Side-chain substitutions in a minibinder for a Histoplasma GST C-terminal domain-containing protein

The target is a GST C-terminal domain-containing protein from Histoplasma.

Target sequence: MAKLKFWFMPGSCSLAPHILLRELGLDVETIHVTDLSPSGLGAINPKRRVPVLSIDGEIITEVPAILTAFAQLGSPDQRLHAIGDSFTVVDLYLLVFYRWGIAIELEIEKDFPKYTTLIANLVKRDAVVETLEEVKLPPLFAPKV

Starting binder sequence: MFEFMKELVRIHFEQNSDLDPDYAAEIAEEVLELISKLQEYEDELESIPELTPREQQLLNEFQ

Co-folded model of the target and the binder:
Amino acid sequence: MAKLKFWFMPGSCSLAPHILLRELGLDVETIHVTDLSPSGLGAINPKRRVPVLSIDGEIITEVPAILTAFAQLGSPDQRLHAIGDSFTVVDLYLLVFYRWGIAIELEIEKDFPKYTTLIANLVKRDAVVETLEEVKLPPLFAPKV
Amino acid sequence: MFEFMKELVRIHFEQNSDLDPDYAAEIAEEVLELISKLQEYEDELESIPELTPREQQLLNEFQ
């Protein structure tokens, strides 16, 4: 079996492939990046950006490439639909955009009600809940502050 | 990356068989609008969502 390593940072676009690897039940060592310097992450990815995937030592960067690689490992015939017909790997990236909209203080629930409904359903998935807990991000739509 | 993702969003909602096509188009319009707004703030997003509490404190103290 391939040895998989995945480097992430809370709040970054690495959230999307991080959720996907849980959806697929892939056995992946997840590594929280805290040092972006040339001697830290730069030794692994000269771009010094997350996410980074290693498959038996082969480094793959960029979110769309990593999503594709994970989908191929978990469900080789279905790629973007690796986790369902109506729910795809694209929906995981939509969660990232939604969270970034909140971070830049857009009035998301007011101005994007249909998008909000889609995300409200998405965040109920076990893999999403568990990934947010792992990376120590607050859940969306929490009852309290 | 944003332009690549916009095209995937269009394809994703166009091919969704479980949604009414008009409703899917309305969701896609909202998503594409949000992505366009995010493109204006690309550098700020990198500093806000990716900082640890310590990193954020250090940036604040520099000012």

All structures and effects on binding described here are computed predictions, not measurements.

The first variant makes the substitution Glu30Val in the binder's second helix. Glu30 lies against the target's Phe112 and Lys114 and forms hydrogen bonds to the backbone of Lys114 and Tyr115. The change is predicted to weaken binding greatly, and the starting design remains the running best. Valine's contacts are unknown, because the variant cannot be placed reliably on the target. It has no polar side-chain atoms, however, so the loss of the backbone hydrogen bonds is a likely cause.

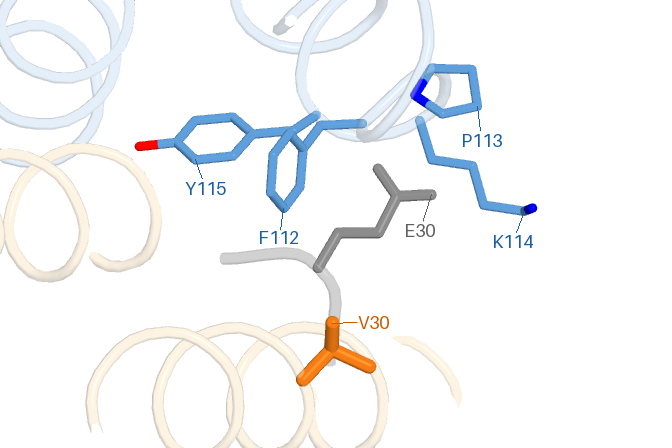
Glu30Val, laid onto the earlier design's pose beside the target's Phe112, Lys114 and Tyr115, with the old side chain gray, the new one orange and target residues blue. Throughout, dashed lines are the polar contacts of just the one model drawn; some don't hold up in repeat predictions, and the text doesn't count them.

Val9Met, Glu30Ala and Lys37Ala are made together. The binder's Val9 grazes the target's Val90 and Leu94, Glu30 holds the backbone as before, and Lys37 rests on the target's Leu106 and Phe112. This combination is predicted to weaken binding severely, and it yields no trustworthy model of the complex. Alanine, like valine, cannot supply the hydrogen bonds of Glu30. That may be explanation enough, although the other substitutions could contribute.

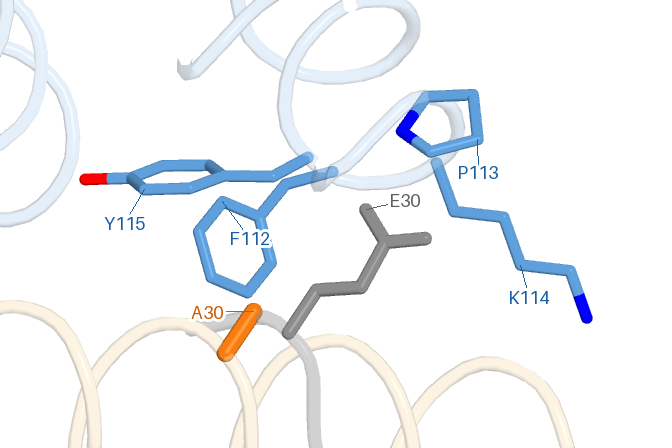
Glu30Ala beside the target's Phe112, Pro113, Lys114 and Tyr115.

Ser17Glu alters a binder loop residue that has no stable contact with the target. Predicted binding is essentially unchanged, and the substitution is not kept. Glu17 finds no partner either, which probably explains the indifference. Elsewhere, the binder's Glu46 gains a salt bridge to the target's Arg49, without evident benefit.

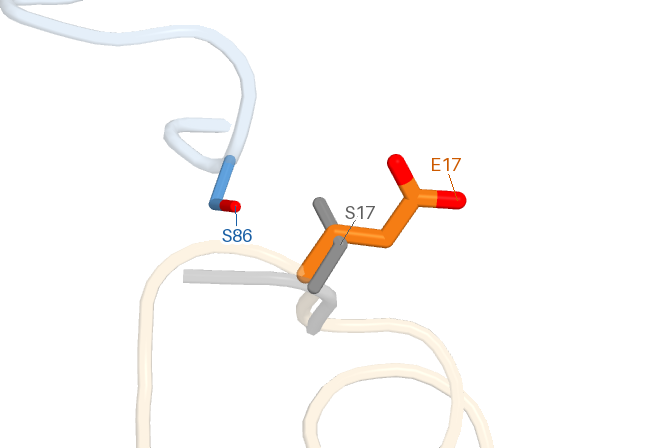
Ser17Glu near the target's Ser86.

Glu26Trp, Glu30Tyr and Glu33Trp replace acidic residues along the second helix with aromatic ones. Besides the contacts of Glu30, the binder's Glu26 forms a salt bridge with the target's Lys114, and Glu33 leans on the target's Phe112. The set is predicted to weaken binding sharply, leaving the binder's position uncertain. Aromatic rings offer more surface for packing, but they probably cannot stand in for carboxylates facing a lysine and exposed backbone amides.

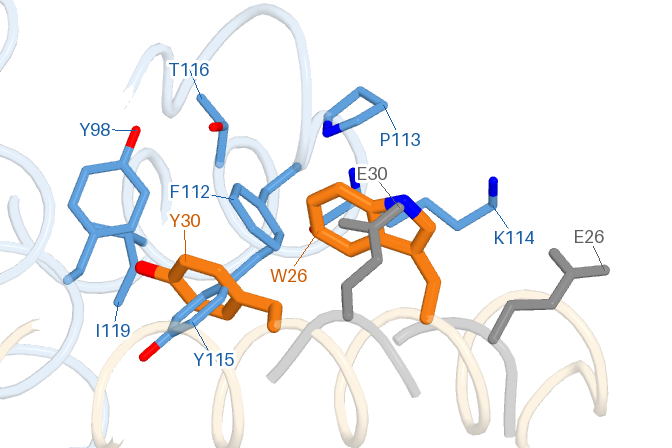
Glu30Tyr and Glu26Trp, laid onto the earlier design's pose near the target's Phe112, Lys114 and Tyr115.

Another variant combines Tyr23Ser, Leu38Asp and Pro49Ala. The binder's Tyr23 lies along the target's Lys114, Leu38 nestles among the target's Phe97, Trp100 and Ile104, and Pro49 makes no lasting contact. Together they are predicted to weaken binding greatly, and no dependable arrangement of the two proteins emerges. Asp38 is a plausible culprit, since burying a charge among nonpolar side chains costs it its hydration, but its effect is not isolated.

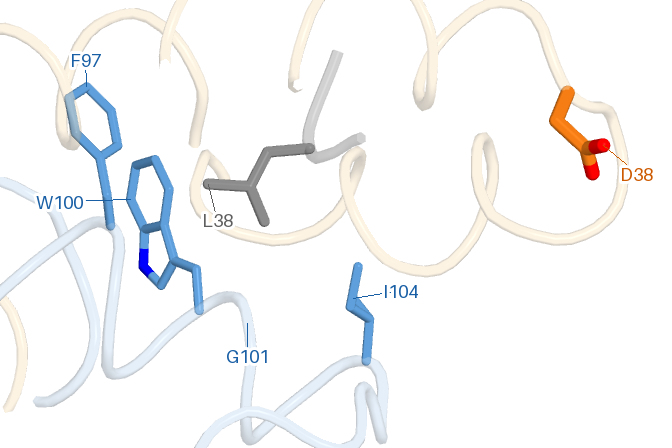
Leu38Asp, laid onto the earlier design's pose beside the target's Phe97, Trp100 and Ile104.

Tyr23Met, Ile27Glu and Glu33Thr all fall in the second helix. Tyr23 and Glu33 contact the target's Lys114 and Phe112, respectively, while the binder's Ile27 brushes the target's Lys114 and Leu118. The variant is predicted to weaken binding severely, again with no credible bound structure. Losing the tyrosine ring or putting a charge near Leu118 could be responsible, and the possibilities cannot be separated.

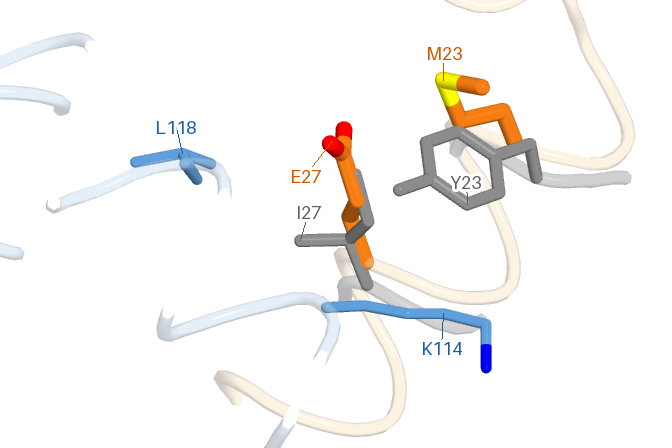
Ile27Glu and Tyr23Met near the target's Lys114 and Leu118.

Leu34Val shortens a second-helix side chain that sits among the target's Phe97, Ile108, Phe112 and Tyr115. It leaves predicted binding about the same, so the starting design is still the running best. Val34 keeps Phe112 and Tyr115 but no longer reaches Phe97 or Ile108, and the binder's Asp18 comes close to the like-charged Asp85 of the target. The pocket apparently accepts a smaller residue that is still nonpolar.

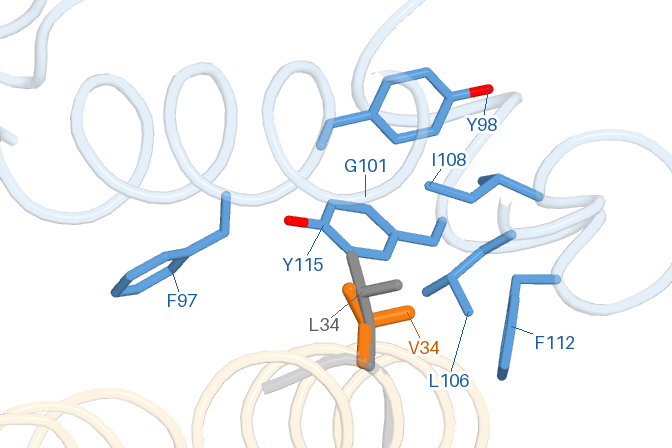
Leu34Val among the target's Phe97, Ile108, Phe112 and Tyr115.

In the first helix, Phe4Glu replaces a ring that touches the target's Pro64. No appreciable change in binding is predicted, and the substitution is set aside. Glu4 makes no persistent contact, and the binder's Met1 leaves the target's Tyr93. Both lost contacts seem peripheral: an aromatic residue can touch the target without contributing much.

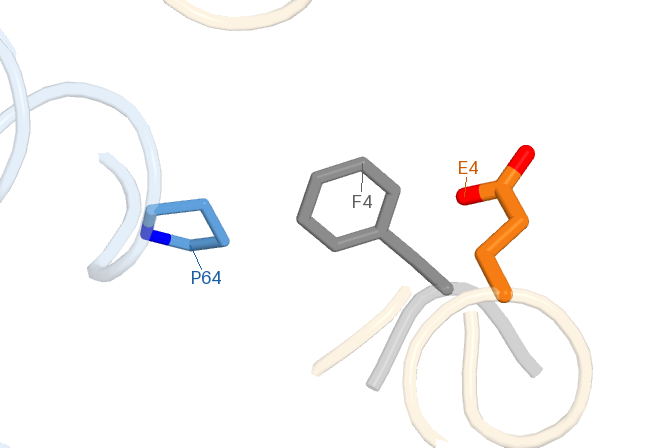
Phe4Glu beside the target's Pro64.

Glu26Trp returns with Ile35Val and Leu45Ser. Glu26 pairs with the target's Lys114, the binder's Ile35 rests on the target's Phe97, and Leu45 has no regular partner on the target. These substitutions are predicted to weaken binding greatly, and the binder cannot be positioned with any certainty. Both variants containing Trp26 fare badly, which suggests that the salt bridge matters, though neither tests it alone. Serine at position 45 might also destabilize the binder's own helix.

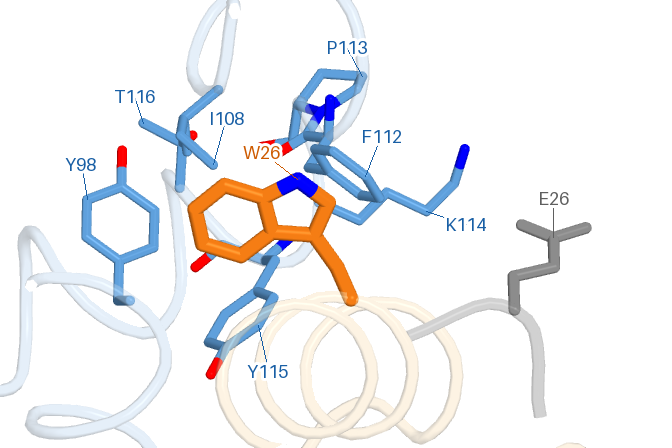
Glu26Trp, laid onto the earlier design's pose near the target's Phe112, Lys114 and Tyr115.

Glu30Asn puts an amide in place of the carboxylate that bonds to the backbone of the target's Lys114 and Tyr115. On its own, it is predicted to weaken binding sharply, and no reliable complex results. Asparagine can form hydrogen bonds, but it is shorter than glutamate and uncharged. Polarity alone appears insufficient here, and reach, charge or both are probably needed.

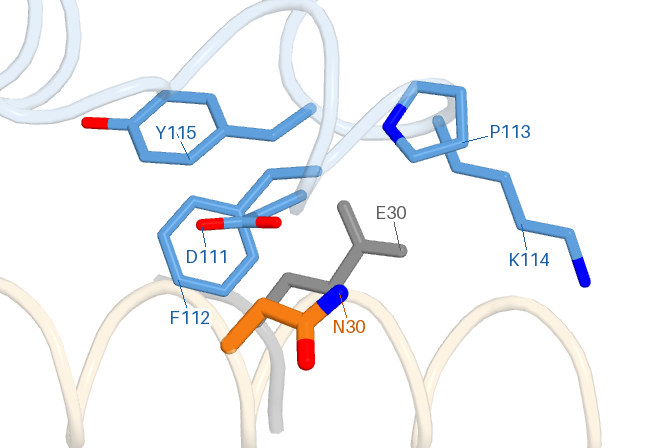
Glu30Asn beside the target's Phe112, Lys114 and Tyr115.

Leu8Glu, Asn16Lys and Lys37Arg are spread over the binder's first helix, the following loop and the second helix. Leu8 and Asn16 only skim the target's Val90 and Ser86, respectively, and Lys37 lies on the target's Leu106 and Phe112. The combination is predicted to strengthen binding and becomes the running best, with all three substitutions carried forward. Lys16 forms a hydrogen bond to the backbone of the target's Ser86 and a salt bridge with its Asp91. Arg37 keeps Leu106, and Glu8 has no steady partner. The binder's Met1 also moves from the target's Tyr93 to its Glu62, and the binder's Phe62 gains the target's Val90. A lysine suits this acidic patch and may account for the gain, but it is not tested separately.

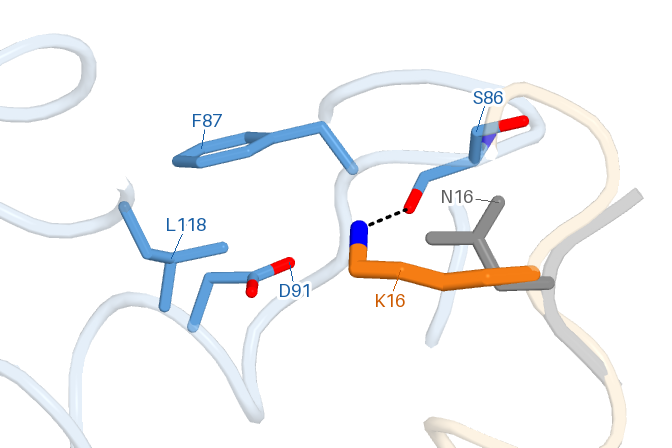
Asn16Lys near the target's Ser86 and Asp91.

Met1Val, Tyr41Ile and Phe62Tyr are applied to this design. The binder's Met1 touches the target's Glu62 and Pro64, and Tyr41 touches the target's Ile104. In the third helix, the binder's Phe62 sits against the target's Pro64, Leu67, Leu80, Val89 and Val90. The variant is predicted to weaken binding and is dropped. Val1 meets the target's Tyr93, Ile41 retains Ile104, and Tyr62 moves to the target's Trp100. The third helix shifts with it: the binder's Arg54 trades a salt bridge with the target's Glu58 for a hydrogen bond to the backbone of Ala103, and the binder's Leu58 reaches Ile104. With so much rearranged, the contacts do not single out a cause.

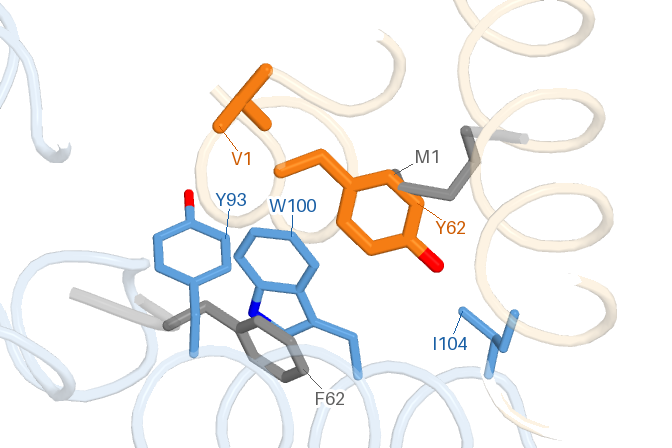
Phe62Tyr and Met1Val near the target's Tyr93, Trp100 and Ile104, with the old binder laid onto the new pose.

Lys16Ala, Tyr23Glu and Leu34His come next. The binder's Lys16 engages the target's Ser86 and Asp91, Tyr23 covers the target's Lys114, and Leu34 fills the pocket lined by the target's Phe97, Ile108, Phe112 and Tyr115. This set is predicted to weaken binding severely, with no convincing placement on the target. Alanine cannot make the lysine's polar contacts, and histidine brings polar atoms into a pocket that tolerates the nonpolar valine. Either could contribute, as could the loss of the tyrosine.

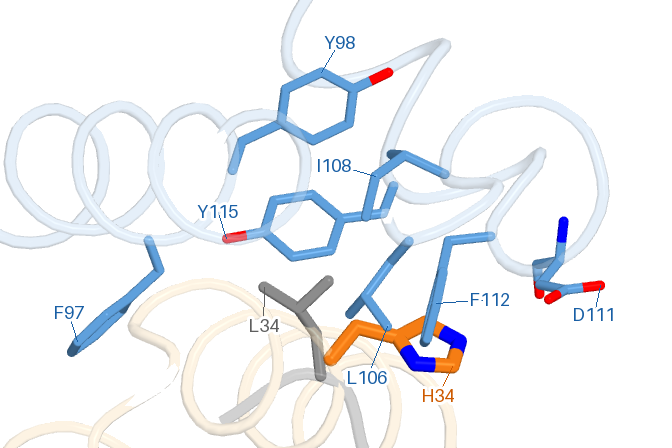
Leu34His, laid onto the earlier design's pose among the target's Phe97, Ile108, Phe112 and Tyr115.

Phe2Met changes a first-helix residue that lies against the target's Phe97 and Trp100. Binding is predicted to stay much the same, and the running best keeps its phenylalanine. Met2 holds on to Phe97 but not Trp100. Elsewhere, the binder's Asp18 gains a hydrogen bond to the target's Ser86 and its Val31 reaches the target's Leu94, while its Phe62 loses the target's Val89. A flexible nonpolar side chain seems an adequate substitute for the ring.

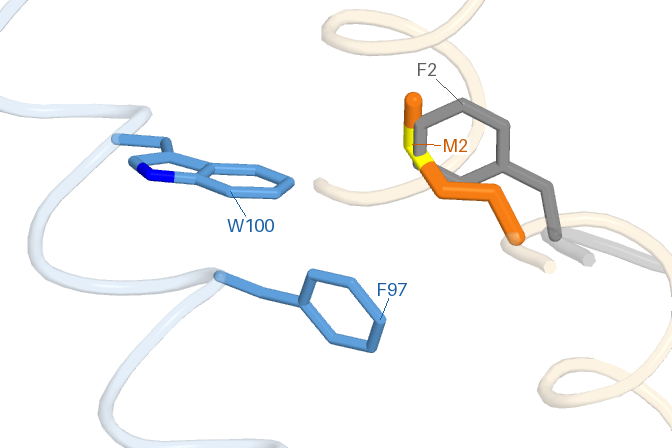
Phe2Met beside the target's Phe97 and Trp100.

Glu61Trp replaces a third-helix residue that forms a hydrogen bond to the target's Gln72. This substitution is predicted to strengthen binding greatly, and it is carried forward in the new running best. Trp61 occupies a different site, packing against the target's Gly11, Ser12 and Trp100 and forming a hydrogen bond to the backbone of Pro10. The binder's Met1 moves from the target's Glu62 and Pro64 to Phe97 and Trp100, its Val31 reaches the target's Leu94, and its Lys16 loses the salt bridge with Asp91. The indole probably suits the site because it combines a broad nonpolar face with an NH group that can donate to a backbone carbonyl. The third helix also lies near Trp100 in the Tyr62 variant, so the move alone is unlikely to explain the gain.

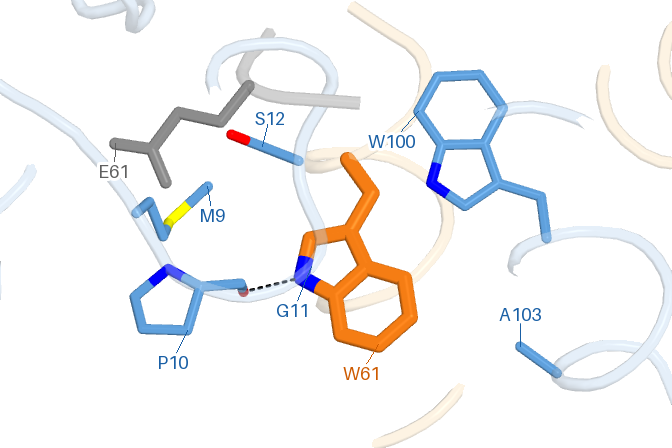
Glu61Trp beside the target's Pro10, Gly11, Ser12 and Trp100, with the old binder laid onto the new pose.

Ser17Leu, Glu30Asp and Ile35Arg are then introduced together. The binder's Ser17 now forms a hydrogen bond to the target's Asp85, Glu30 still bonds to the backbone of the target's Lys114 and Tyr115, and Ile35 rests on the target's Phe97. They are predicted to weaken binding greatly and are not retained. Leu17 has no stable contact, Arg35 still touches Phe97, and Asp30 keeps Phe112 but loses the backbone hydrogen bonds. Aspartate preserves the charge, so it is probably too short, in keeping with the other replacements of Glu30. The lost serine bond and a charge beside Phe97 may add to the cost.

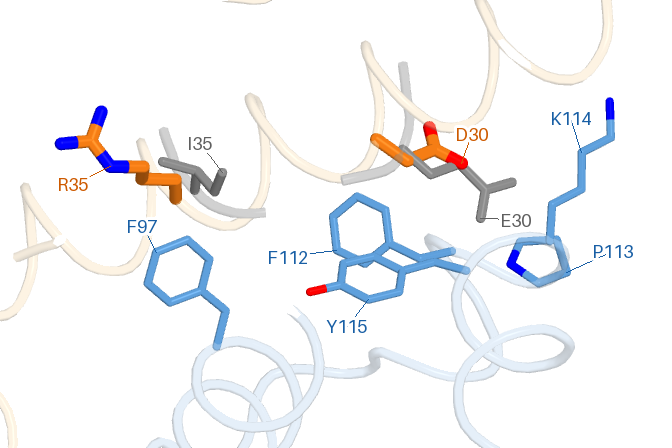
Glu30Asp and Ile35Arg near the target's Phe97, Phe112, Lys114 and Tyr115.

Phe13Met, Tyr23Leu and Phe62Arg each remove an aromatic ring from the binder. Phe13, in the first helix, lies on the target's Leu94 and Leu118, Tyr23 on its Lys114, and Phe62 now on its Trp100. The variant is predicted to weaken binding sharply, so the running best stands. Leu23 still touches Lys114, but neither Met13 nor Arg62 keeps a steady contact. The binder's Lys16 regains its salt bridge with the target's Asp91, while hydrogen bonds from the binder's Ser17 and Arg54 disappear. Lost nonpolar packing is a likely cause, though no single position can be blamed.

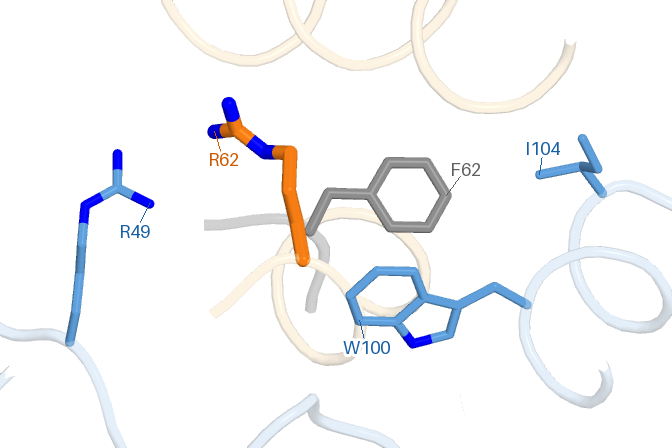
Phe62Arg near the target's Arg49, Trp100 and Ile104.

The best design overall carries Leu8Glu, Asn16Lys, Lys37Arg and Glu61Trp, and is predicted to bind far more strongly than the starting design. In its confidently modelled complex, the binder's Arg37 also forms a salt bridge with the target's Asp111.

Final binder sequence: MFEFMKEEVRIHFEQKSDLDPDYAAEIAEEVLELISRLQEYEDELESIPELTPREQQLLNWFQ

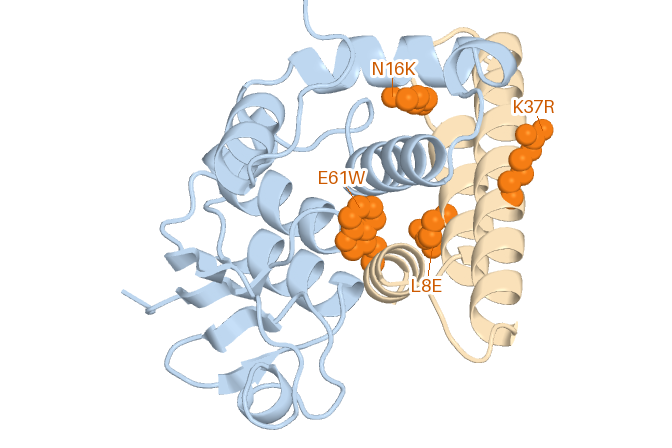
The whole final complex, with the target pale blue, the binder pale orange and the side chains that differ from the start shown as orange spheres.

The predictions favor a binder that covers the target's nonpolar face and anchors itself to exposed backbone on either side. The clearest preferences are glutamate at binder position 30, reaching the backbone of the target's Lys114 and Tyr115, and tryptophan at position 61, between the target's Pro10 loop and Trp100. Between these anchors, nonpolar binder residues at positions 1, 2, 5, 13, 31, 34, 35, 38 and 62 cover the surface around the target's Leu94, Phe97, Trp100, Ile104 and Tyr115. Methionine is tolerated at position 2 and valine at 34, while binder positions 4 and 17 accept glutamate in the starting design.

With less certainty, because the evidence comes from combined substitutions, the predictions favor the binder's Tyr23 and Glu26 beside the target's Lys114, Lys16 near its Ser86 and Asp91, and Arg37 near its Asp111. The binder's His12, which bonds to the target's Thr88 and Asp91 in both the starting and final designs, is untested. The changes to avoid are shortening or neutralizing Glu30 and, more tentatively, removing the rings at binder positions 13 and 62 or placing polar or charged side chains at 34, 35 and 38.